Client: Which surface of the target does this nanobody cover?

Consultant: The target is a palmitoyl-protein hydrolase from Chrysomelidae, the leaf beetles. The site spans a helical patch of aromatic and aliphatic side chains, and neighbouring loops that mix hydrophobic, polar and charged residues. All structures and binding effects here are computed predictions, not laboratory measurements.

Client: The target sequence is: MAMEALHLVKQTGKACTGSVIFLHGSGDTGQGFLNWVKFLMGSDFGLPHINFYFPTAPLRPYTPLGGSTSNVWFDRYNITPDVPEHIQTLEAIGQEMKGLIGKVADSGVPLNRIVIGGFSMGGALALHTAYRFSPGLAGAFALSSFLNNNSVLYSNVKTRDTPLYMCHGDRDTLVPISWGQNTFQDLTKLGIKGEFTPIKNTLHEIKQKEIEDLFRWIEKVLPPVENK

The starting nanobody is: EVQLVESGGGVVQPGGSLRLSCAASGFTFIPNFVYWYRQAAGIERELIASIDIEGETEYVDSVKGRFTISRDNSENTMYLQMNSLRAEDTGLYYCAASVYVLALVLVRYWGQGTLVTVSS

A model of the two together, with the target as the first chain:
Amino acid sequence: MAMEALHLVKQTGKACTGSVIFLHGSGDTGQGFLNWVKFLMGSDFGLPHINFYFPTAPLRPYTPLGGSTSNVWFDRYNITPDVPEHIQTLEAIGQEMKGLIGKVADSGVPLNRIVIGGFSMGGALALHTAYRFSPGLAGAFALSSFLNNNSVLYSNVKTRDTPLYMCHGDRDTLVPISWGQNTFQDLTKLGIKGEFTPIKNTLHEIKQKEIEDLFRWIEKVLPPVENK
Amino acid sequence: EVQLVESGGGVVQPGGSLRLSCAASGFTFIPNFVYWYRQAAGIERELIASIDIEGETEYVDSVKGRFTISRDNSENTMYLQMNSLRAEDTGLYYCAASVYVLALVLVRYWGQGTLVTVSS
Repeated sequence: MAMEALHLVKQTGKACTGSVIFLHGSGDTGQGFLNWVKFLMGSDFGLPHINFYFPTAPLRPYTPLGGSTSNVWFDRYNITPDVPEHIQTLEAIGQEMKGLIGKVADSGVPLNRIVIGGFSMGGALALHTAYRFSPGLAGAFALSSFLNNNSVLYSNVKTRDTPLYMCHGDRDTLVPISWGQNTFQDLTKLGIKGEFTPIKNTLHEIKQKEIEDLFRWIEKVLPPVENK
Repeated sequence: EVQLVESGGGVVQPGGSLRLSCAASGFTFIPNFVYWYRQAAGIERELIASIDIEGETEYVDSVKGRFTISRDNSENTMYLQMNSLRAEDTGLYYCAASVYVLALVLVRYWGQGTLVTVSS
């Protein structure tokens, strides 16, 4: 299954020297998620030197929906950490992510000036992408996300050098914060450096302060550089 | 089949108030989030307010203190109370809902909109 259309938010200044790929959660779309981020940041979000990309996951049969189709990055046998990953769809979307990152890099930014991240399932894919499928990225972030206990990431890590940012609502009843905390701990045990921020009084959602803090972190890992 | 239908739009003078309603039918789940968007002529639709299933609200700065989003889960109805209206609040107002159905799949629903005109 191929990814659907890609939504772009262009840099506000003269030239693009960095890019962010921002992956939506299960059942959303790139446009829907872009509208959500615009709301949280106000309608004029953007950075002088950074392009933001909001891809849409392909429509695929989703086992937790009884096989009904949805915009999901990969299939799962169940939505819990204690089951196997659905390797076939995970590896298939991983190849699509390598292709997307290649296209973004061809637009004029090097691999080490690309950040990938996402919300929920999108965050899980971002972690697999940054640490397995496309090593050498500038940073990775995951919002209210988890990896399965026996994730293939943990035995197939390709880099430990990409900085990690994770945050998670502390009242999340759909994806308990402990699943995100355990994921962060397991990644840091592999030698990955990063931070994990609990978001107070927050369900399975993104708060305004949370997204503002994320964008400050993005600027830290993608600081302005001089044009040539 | 899920439908969202807005009502309560109309013409009002600056400084006036309106209350918009959004009636939902066909929902089998309580929406996790309810939203109000607005679209002025020649401008992209913007998300201006949200309320979650527990009643927590968020607003864009241009409406904070003037607009209040609320929901009545027992009536499947959502509201936007708009006070101290200004000419720049003129536009088409849409309600929307997000539902996490089985397996945390996000489904969004949109209404057709109701027109608010603020003019003297």

Numbering is sequential along each chain, not an antibody scheme. Should I expect glutamate 58 to tyrosine, leucine 104 to glycine and valine 107 to lysine to boost binding?

Consultant: No, expect a steep decline against the reference, meaning the best design so far. Binder Glu58 originally rests against target Phe39, Leu104 grazes target Ser26, and Val107 has no stable partner. The variant has no reliable placement, so I cannot single out an edit.

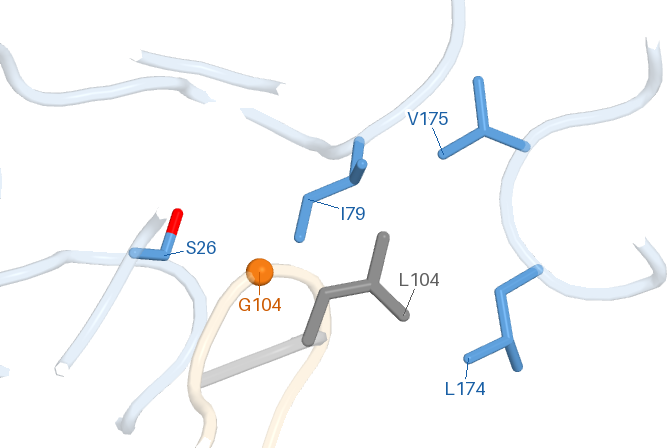
Leucine 104 to glycine, overlaid on the earlier pose, with the old side chain gray, the new residue orange and target Ser26, Ile79, Leu174 and Val175 blue. The close-ups each come from a single predicted structure, whose polar contacts are dashed; only those that persist from model to model count as bonds in the text.

Client: In which direction do isoleucine 53 to leucine, valine 105 to leucine and leucine 106 to isoleucine push binding?

Consultant: Sharply downward, in the prediction. Binder Ile53 has no lasting contact, while Val105 and Leu106 in CDR3 skim the target loop around Gly27. The edits preserve hydrophobicity, yet no dependable pose emerges, suggesting that side-chain shape matters.

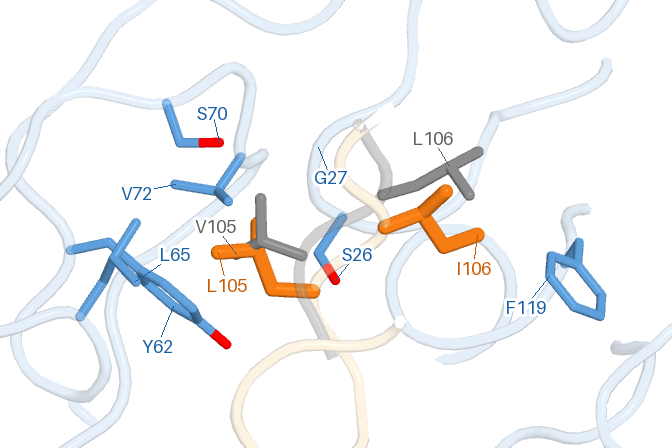
Valine 105 to leucine and leucine 106 to isoleucine, with target Ser26, Gly27, Tyr62 and Leu65.

Client: Is the variant with tyrosine 100 to valine, leucine 102 to phenylalanine and arginine 108 to glutamate a poorer binder than the reference?

Consultant: Yes, a far poorer predicted binder, with no clear docking position. In the reference, Tyr100 lies against target Leu174, Leu102 brushes target Pro64 and Leu65, and Arg108 forms a salt bridge with target Asp28. Removing the tyrosine ring or reversing that charge could each hurt.

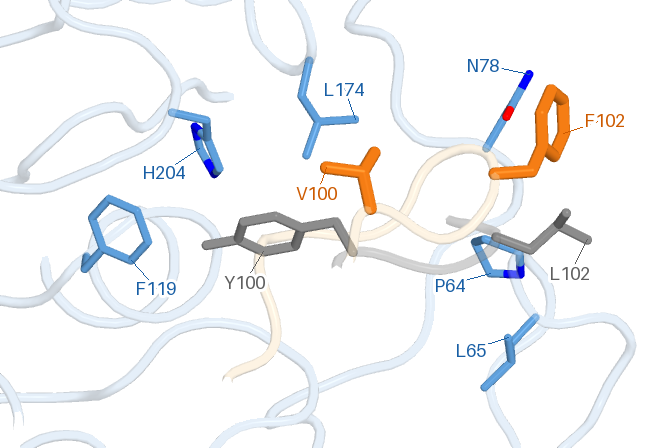
Leucine 102 to phenylalanine and tyrosine 100 to valine, with target Pro64, Leu65 and Leu174.

Client: What is your verdict on glutamate 54 to threonine with valine 105 to serine: help, hindrance or neither?

Consultant: A major hindrance, as modelled. Binder Glu54 pairs with target Arg171 and leans on Leu203, and threonine cannot supply that charge. Serine also makes position 105 more polar beside target Ser26 and Gly27. The variant's pose is uncertain, so either could contribute.

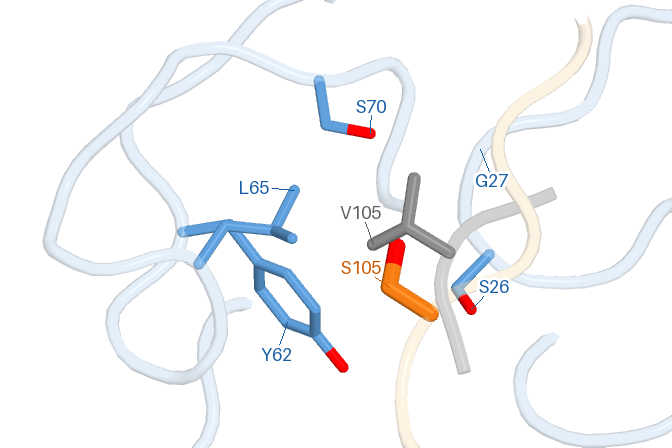
Valine 105 to serine, with target Ser26, Gly27, Tyr62 and Leu65.

Client: What is the effect of phenylalanine 33 to glycine, leucine 102 to glycine and alanine 103 to proline?

Consultant: Negative, and strongly so in the prediction. Binder Phe33 sits against target Glu205, while Leu102 and Ala103 lightly meet target Pro64, Leu65 and Ile79. Glycine removes side chains and proline restricts the backbone, so altered loop shapes may explain why no convincing pose remains.

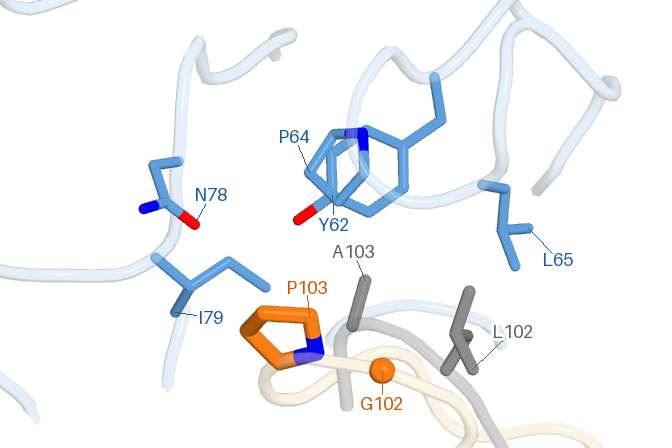
Alanine 103 to proline and leucine 102 to glycine, with target Pro64, Leu65 and Ile79.

Client: Should I expect a boost from phenylalanine 29 to serine, leucine 104 to alanine and leucine 106 to methionine?

Consultant: No, expect a decline, leaving the starting design as the reference. Binder Phe29 has no regular partner, and the leucines only graze target Ser26 and Gly27. Such faint contacts do not explain why the variant lacks a reliable pose.

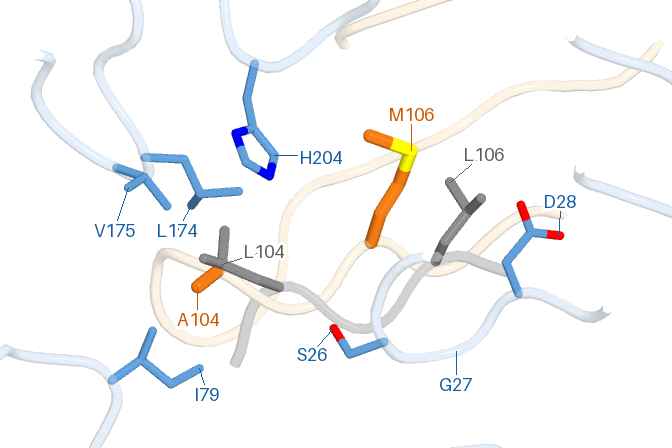
Leucine 104 to alanine and leucine 106 to methionine, with target Ser26, Gly27, Ile79 and Leu174.

Client: Which way does glutamate 58 to lysine push binding?

Consultant: Upward, by prediction, and this becomes the reference. Where Glu58 in CDR2 meets only target Phe39, lysine lies along Phe39 and Leu40 and hydrogen bonds to Gln208. Its long hydrocarbon stem and polar tip seem to suit this edge of the hydrophobic patch. The pose also shifts, bringing binder Ser50 against target Trp36 and binder Glu56 into a salt bridge with target Lys207.

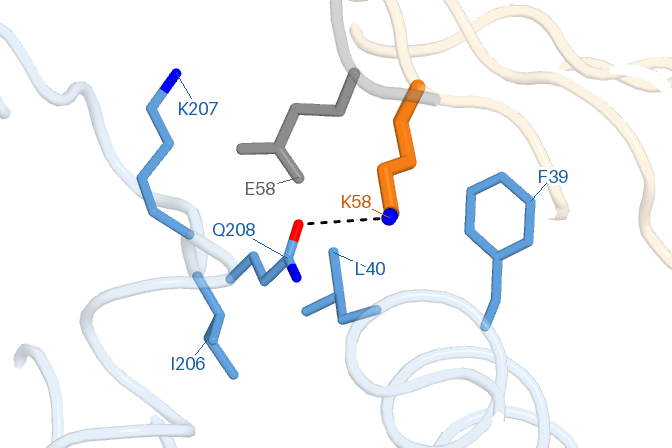
Glutamate 58 to lysine, with target Phe39, Leu40 and Gln208.

Client: Does phenylalanine 33 to asparagine with leucine 102 to aspartate make a poorer binder than this reference?

Consultant: Yes, a poorer one is predicted. Phe33 in CDR1 now rests on target Trp36, and asparagine loses that contact. Binder Asp102 still brushes target Leu65, but places a charge beside a hydrophobic residue. Both are plausible costs.

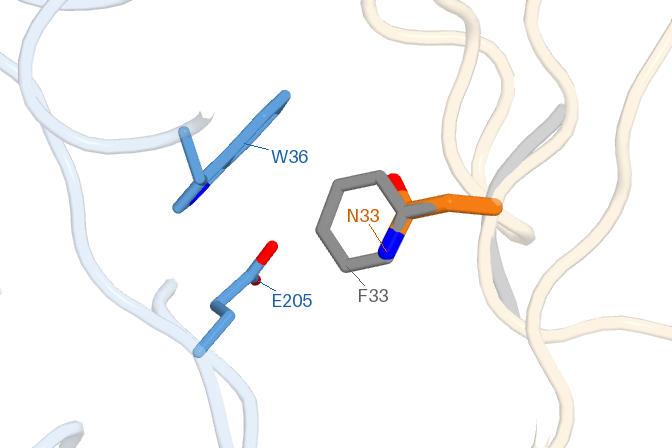
Phenylalanine 33 to asparagine, with target Trp36 and Glu205.

Client: Would you call tyrosine 59 to phenylalanine a help, a hindrance or neither?

Consultant: Neither, really, as computed. Either ring only skims target Phe39, so the hydroxyl appears to add little. The reference keeps Tyr59.

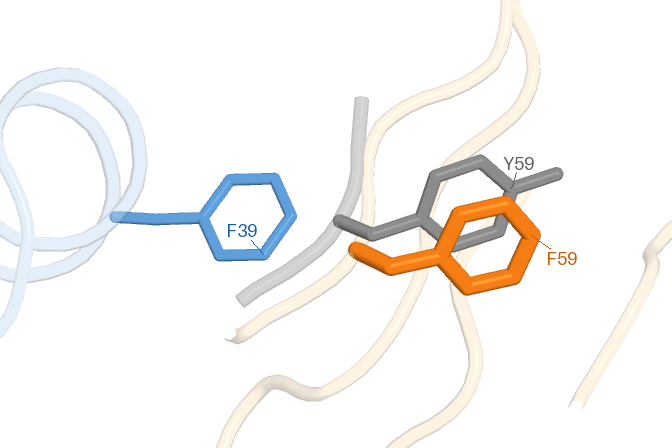
Tyrosine 59 to phenylalanine, with target Phe39.

Client: Briefly, what is the effect of glutamate 56 to leucine, tyrosine 100 to asparagine and alanine 103 to glycine?

Consultant: Very negative for predicted binding. The edits remove the charge that pairs with target Lys207, the ring against target Leu174 and His204, and the methyl group on target Pro64. No trustworthy pose results, and these losses cannot be separated.

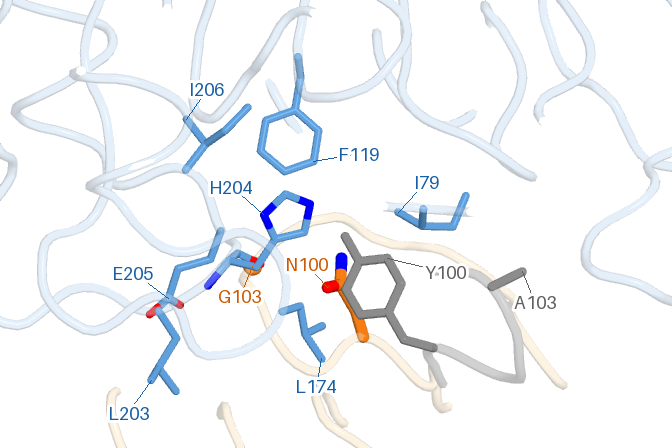
Alanine 103 to glycine and tyrosine 100 to asparagine, overlaid on the earlier pose, with target Ile79, Leu174 and His204.

Client: Should phenylalanine 29 to isoleucine, lysine 58 to tyrosine and valine 107 to lysine boost binding?

Consultant: No, expect a large decline. Binder Tyr58 still covers target Phe39 and Leu40, but meets Gln208 without lysine's hydrogen bond. Binder positions 29 and 107 have no consistent contact before or after, although they might affect loop shape. The lost bond may be only part of the cause.

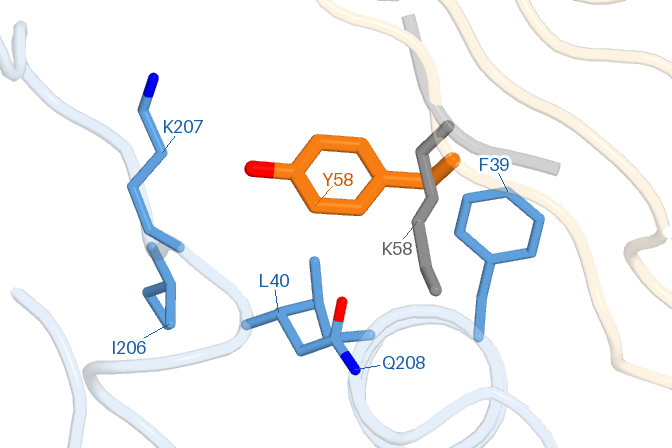
Lysine 58 to tyrosine, with target Phe39, Leu40 and Gln208.

Client: In which direction do phenylalanine 33 to arginine and aspartate 52 to asparagine move binding?

Consultant: Upward, as modelled, and both join Lys58 in the reference. Binder Arg33 keeps the contact with target Trp36 and adds a salt bridge to Glu205. Binder Asp52 holds a negative charge near that same glutamate, whereas neutral Asn52 hydrogen bonds to it. Together they appear to turn repulsion into attraction.

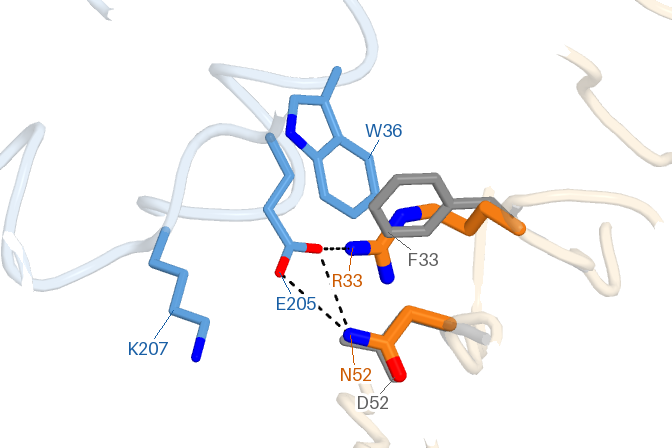
Phenylalanine 33 to arginine and aspartate 52 to asparagine, with target Trp36, Glu205 and Lys207.

Client: Is the variant with glutamate 56 to aspartate, serine 98 to threonine and valine 101 to threonine a poorer binder?

Consultant: No, it is predicted to be better, and all three edits carry forward. Like the glutamate, binder Asp56 pairs with target Lys207 while lying near the like-charged Glu205. Binder position 98 still has no stable partner, and 101 still grazes target Leu65. Binder Ala103 gains contact with Leu65, perhaps through a small CDR3 adjustment, but the contacts do not identify the responsible edit.

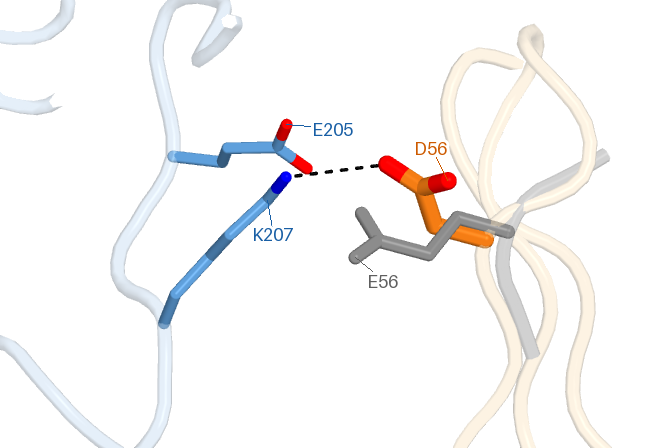
Glutamate 56 to aspartate, with target Glu205 and Lys207.

Client: Are asparagine 52 to glycine, leucine 104 to threonine and valine 105 to tyrosine a help, a hindrance or neither?

Consultant: A severe hindrance is expected. In the reference, Asn52 bonds to target Glu205, Leu104 nestles against target Ile79 and Leu174, and Val105 against target Tyr62 and Leu65. Glycine lacks the amide, threonine offers less hydrophobic surface, and tyrosine may be too bulky. Without a credible pose, these explanations remain inferences.

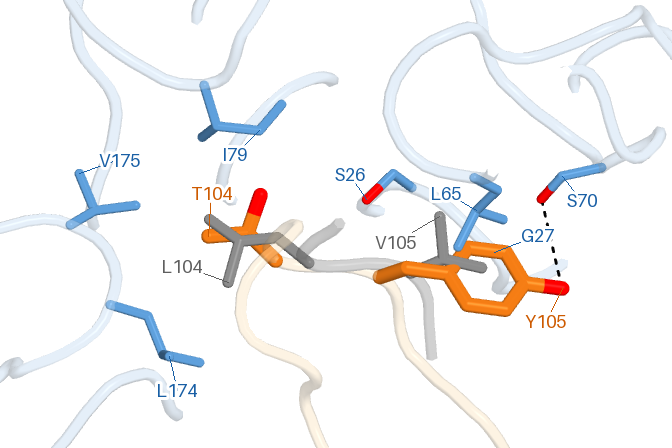
Valine 105 to tyrosine and leucine 104 to threonine, with target Leu65, Ile79 and Leu174.

Client: What is the effect of alanine 103 to lysine?

Consultant: Negative, by a wide predicted margin. Alanine fits against target Pro64 and Leu65, while lysine keeps only Pro64. A long, charged side chain probably suits this hydrophobic spot poorly. Binder Lys58 gains a hydrogen bond to the backbone of target Leu40, and binder Leu106 settles on target Gly27, but these do not compensate.

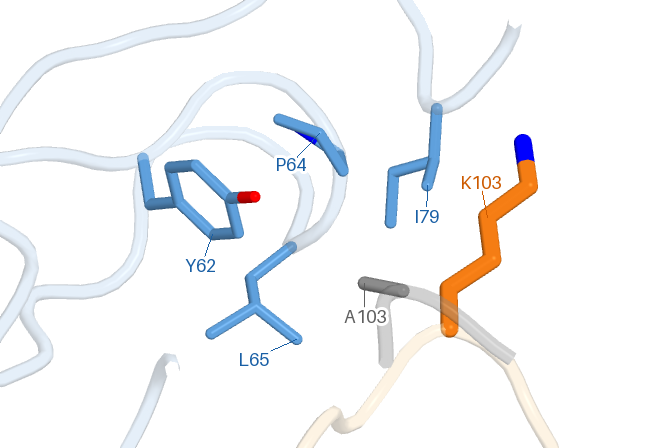
Alanine 103 to lysine, with target Tyr62, Pro64, Leu65 and Ile79.

Client: Should I expect glutamate 54 to aspartate to boost binding?

Consultant: No, expect essentially no change, so Glu54 stays. The shorter acid retains the salt bridge with target Arg171 but loses contact with Leu203, suggesting that charge matters more than reach here.

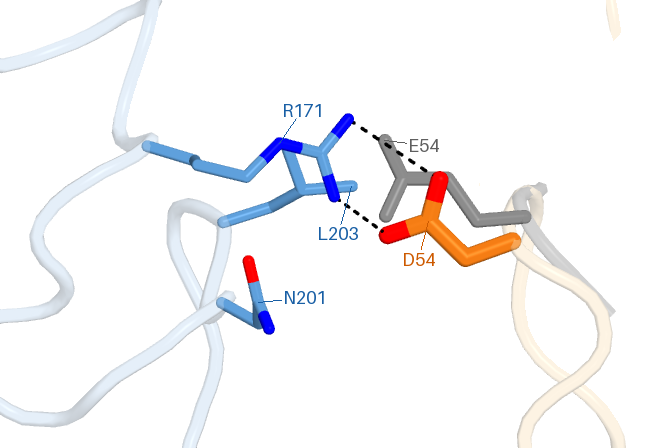
Glutamate 54 to aspartate, with target Arg171, Asn201 and Leu203.

Client: Which design comes out best overall?

Consultant: The one carrying Arg33, Asn52, Asp56, Lys58, Thr98 and Thr101. It is predicted to bind far better than the start, with a confidently modelled interface.

Its sequence is: EVQLVESGGGVVQPGGSLRLSCAASGFTFIPNRVYWYRQAAGIERELIASINIEGDTKYVDSVKGRFTISRDNSENTMYLQMNSLRAEDTGLYYCAATVYTLALVLVRYWGQGTLVTVSS

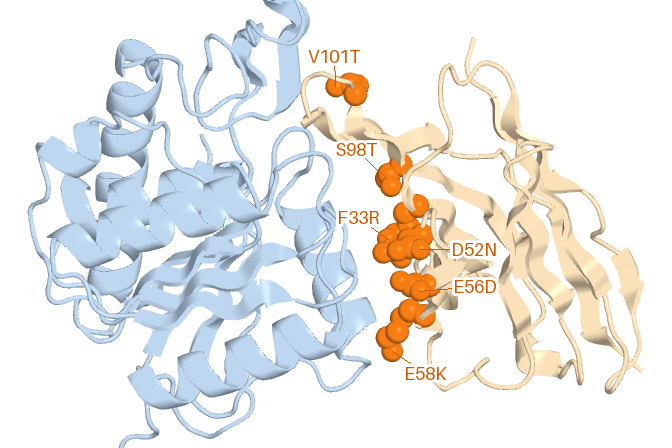
The whole final complex, with the target pale blue, the binder pale orange and side chains that differ from the start as orange spheres.

Client: What does this target want from a binder?

Consultant: The predictions favor covering target Trp36, Phe39 and Leu40 with binder Tyr35, Leu47, Ser50, Val60 and Lys58, whose introduction is the only gain traced to a single edit. They also favor complementing the target's charges: Arg33 and neutral Asn52 facing target Glu205, an acid at 54 for target Arg171, and an acid at 56 for target Lys207.

In CDR3, they favor aromatic Tyr100 against target Leu174 and His204, small Ala103 against target Pro64 and Leu65, and aliphatic Leu104 and Val105 on the surrounding hydrophobic residues. Binder Leu106 adds a backbone hydrogen bond to target Ser26.

They argue against lysine at 103 and, less certainly because the edits come in groups, against losing the long or bulky side chain at 33, removing the acids at 54 and 56, or reshaping the hydrophobic CDR3 tip, even with conservative substitutions.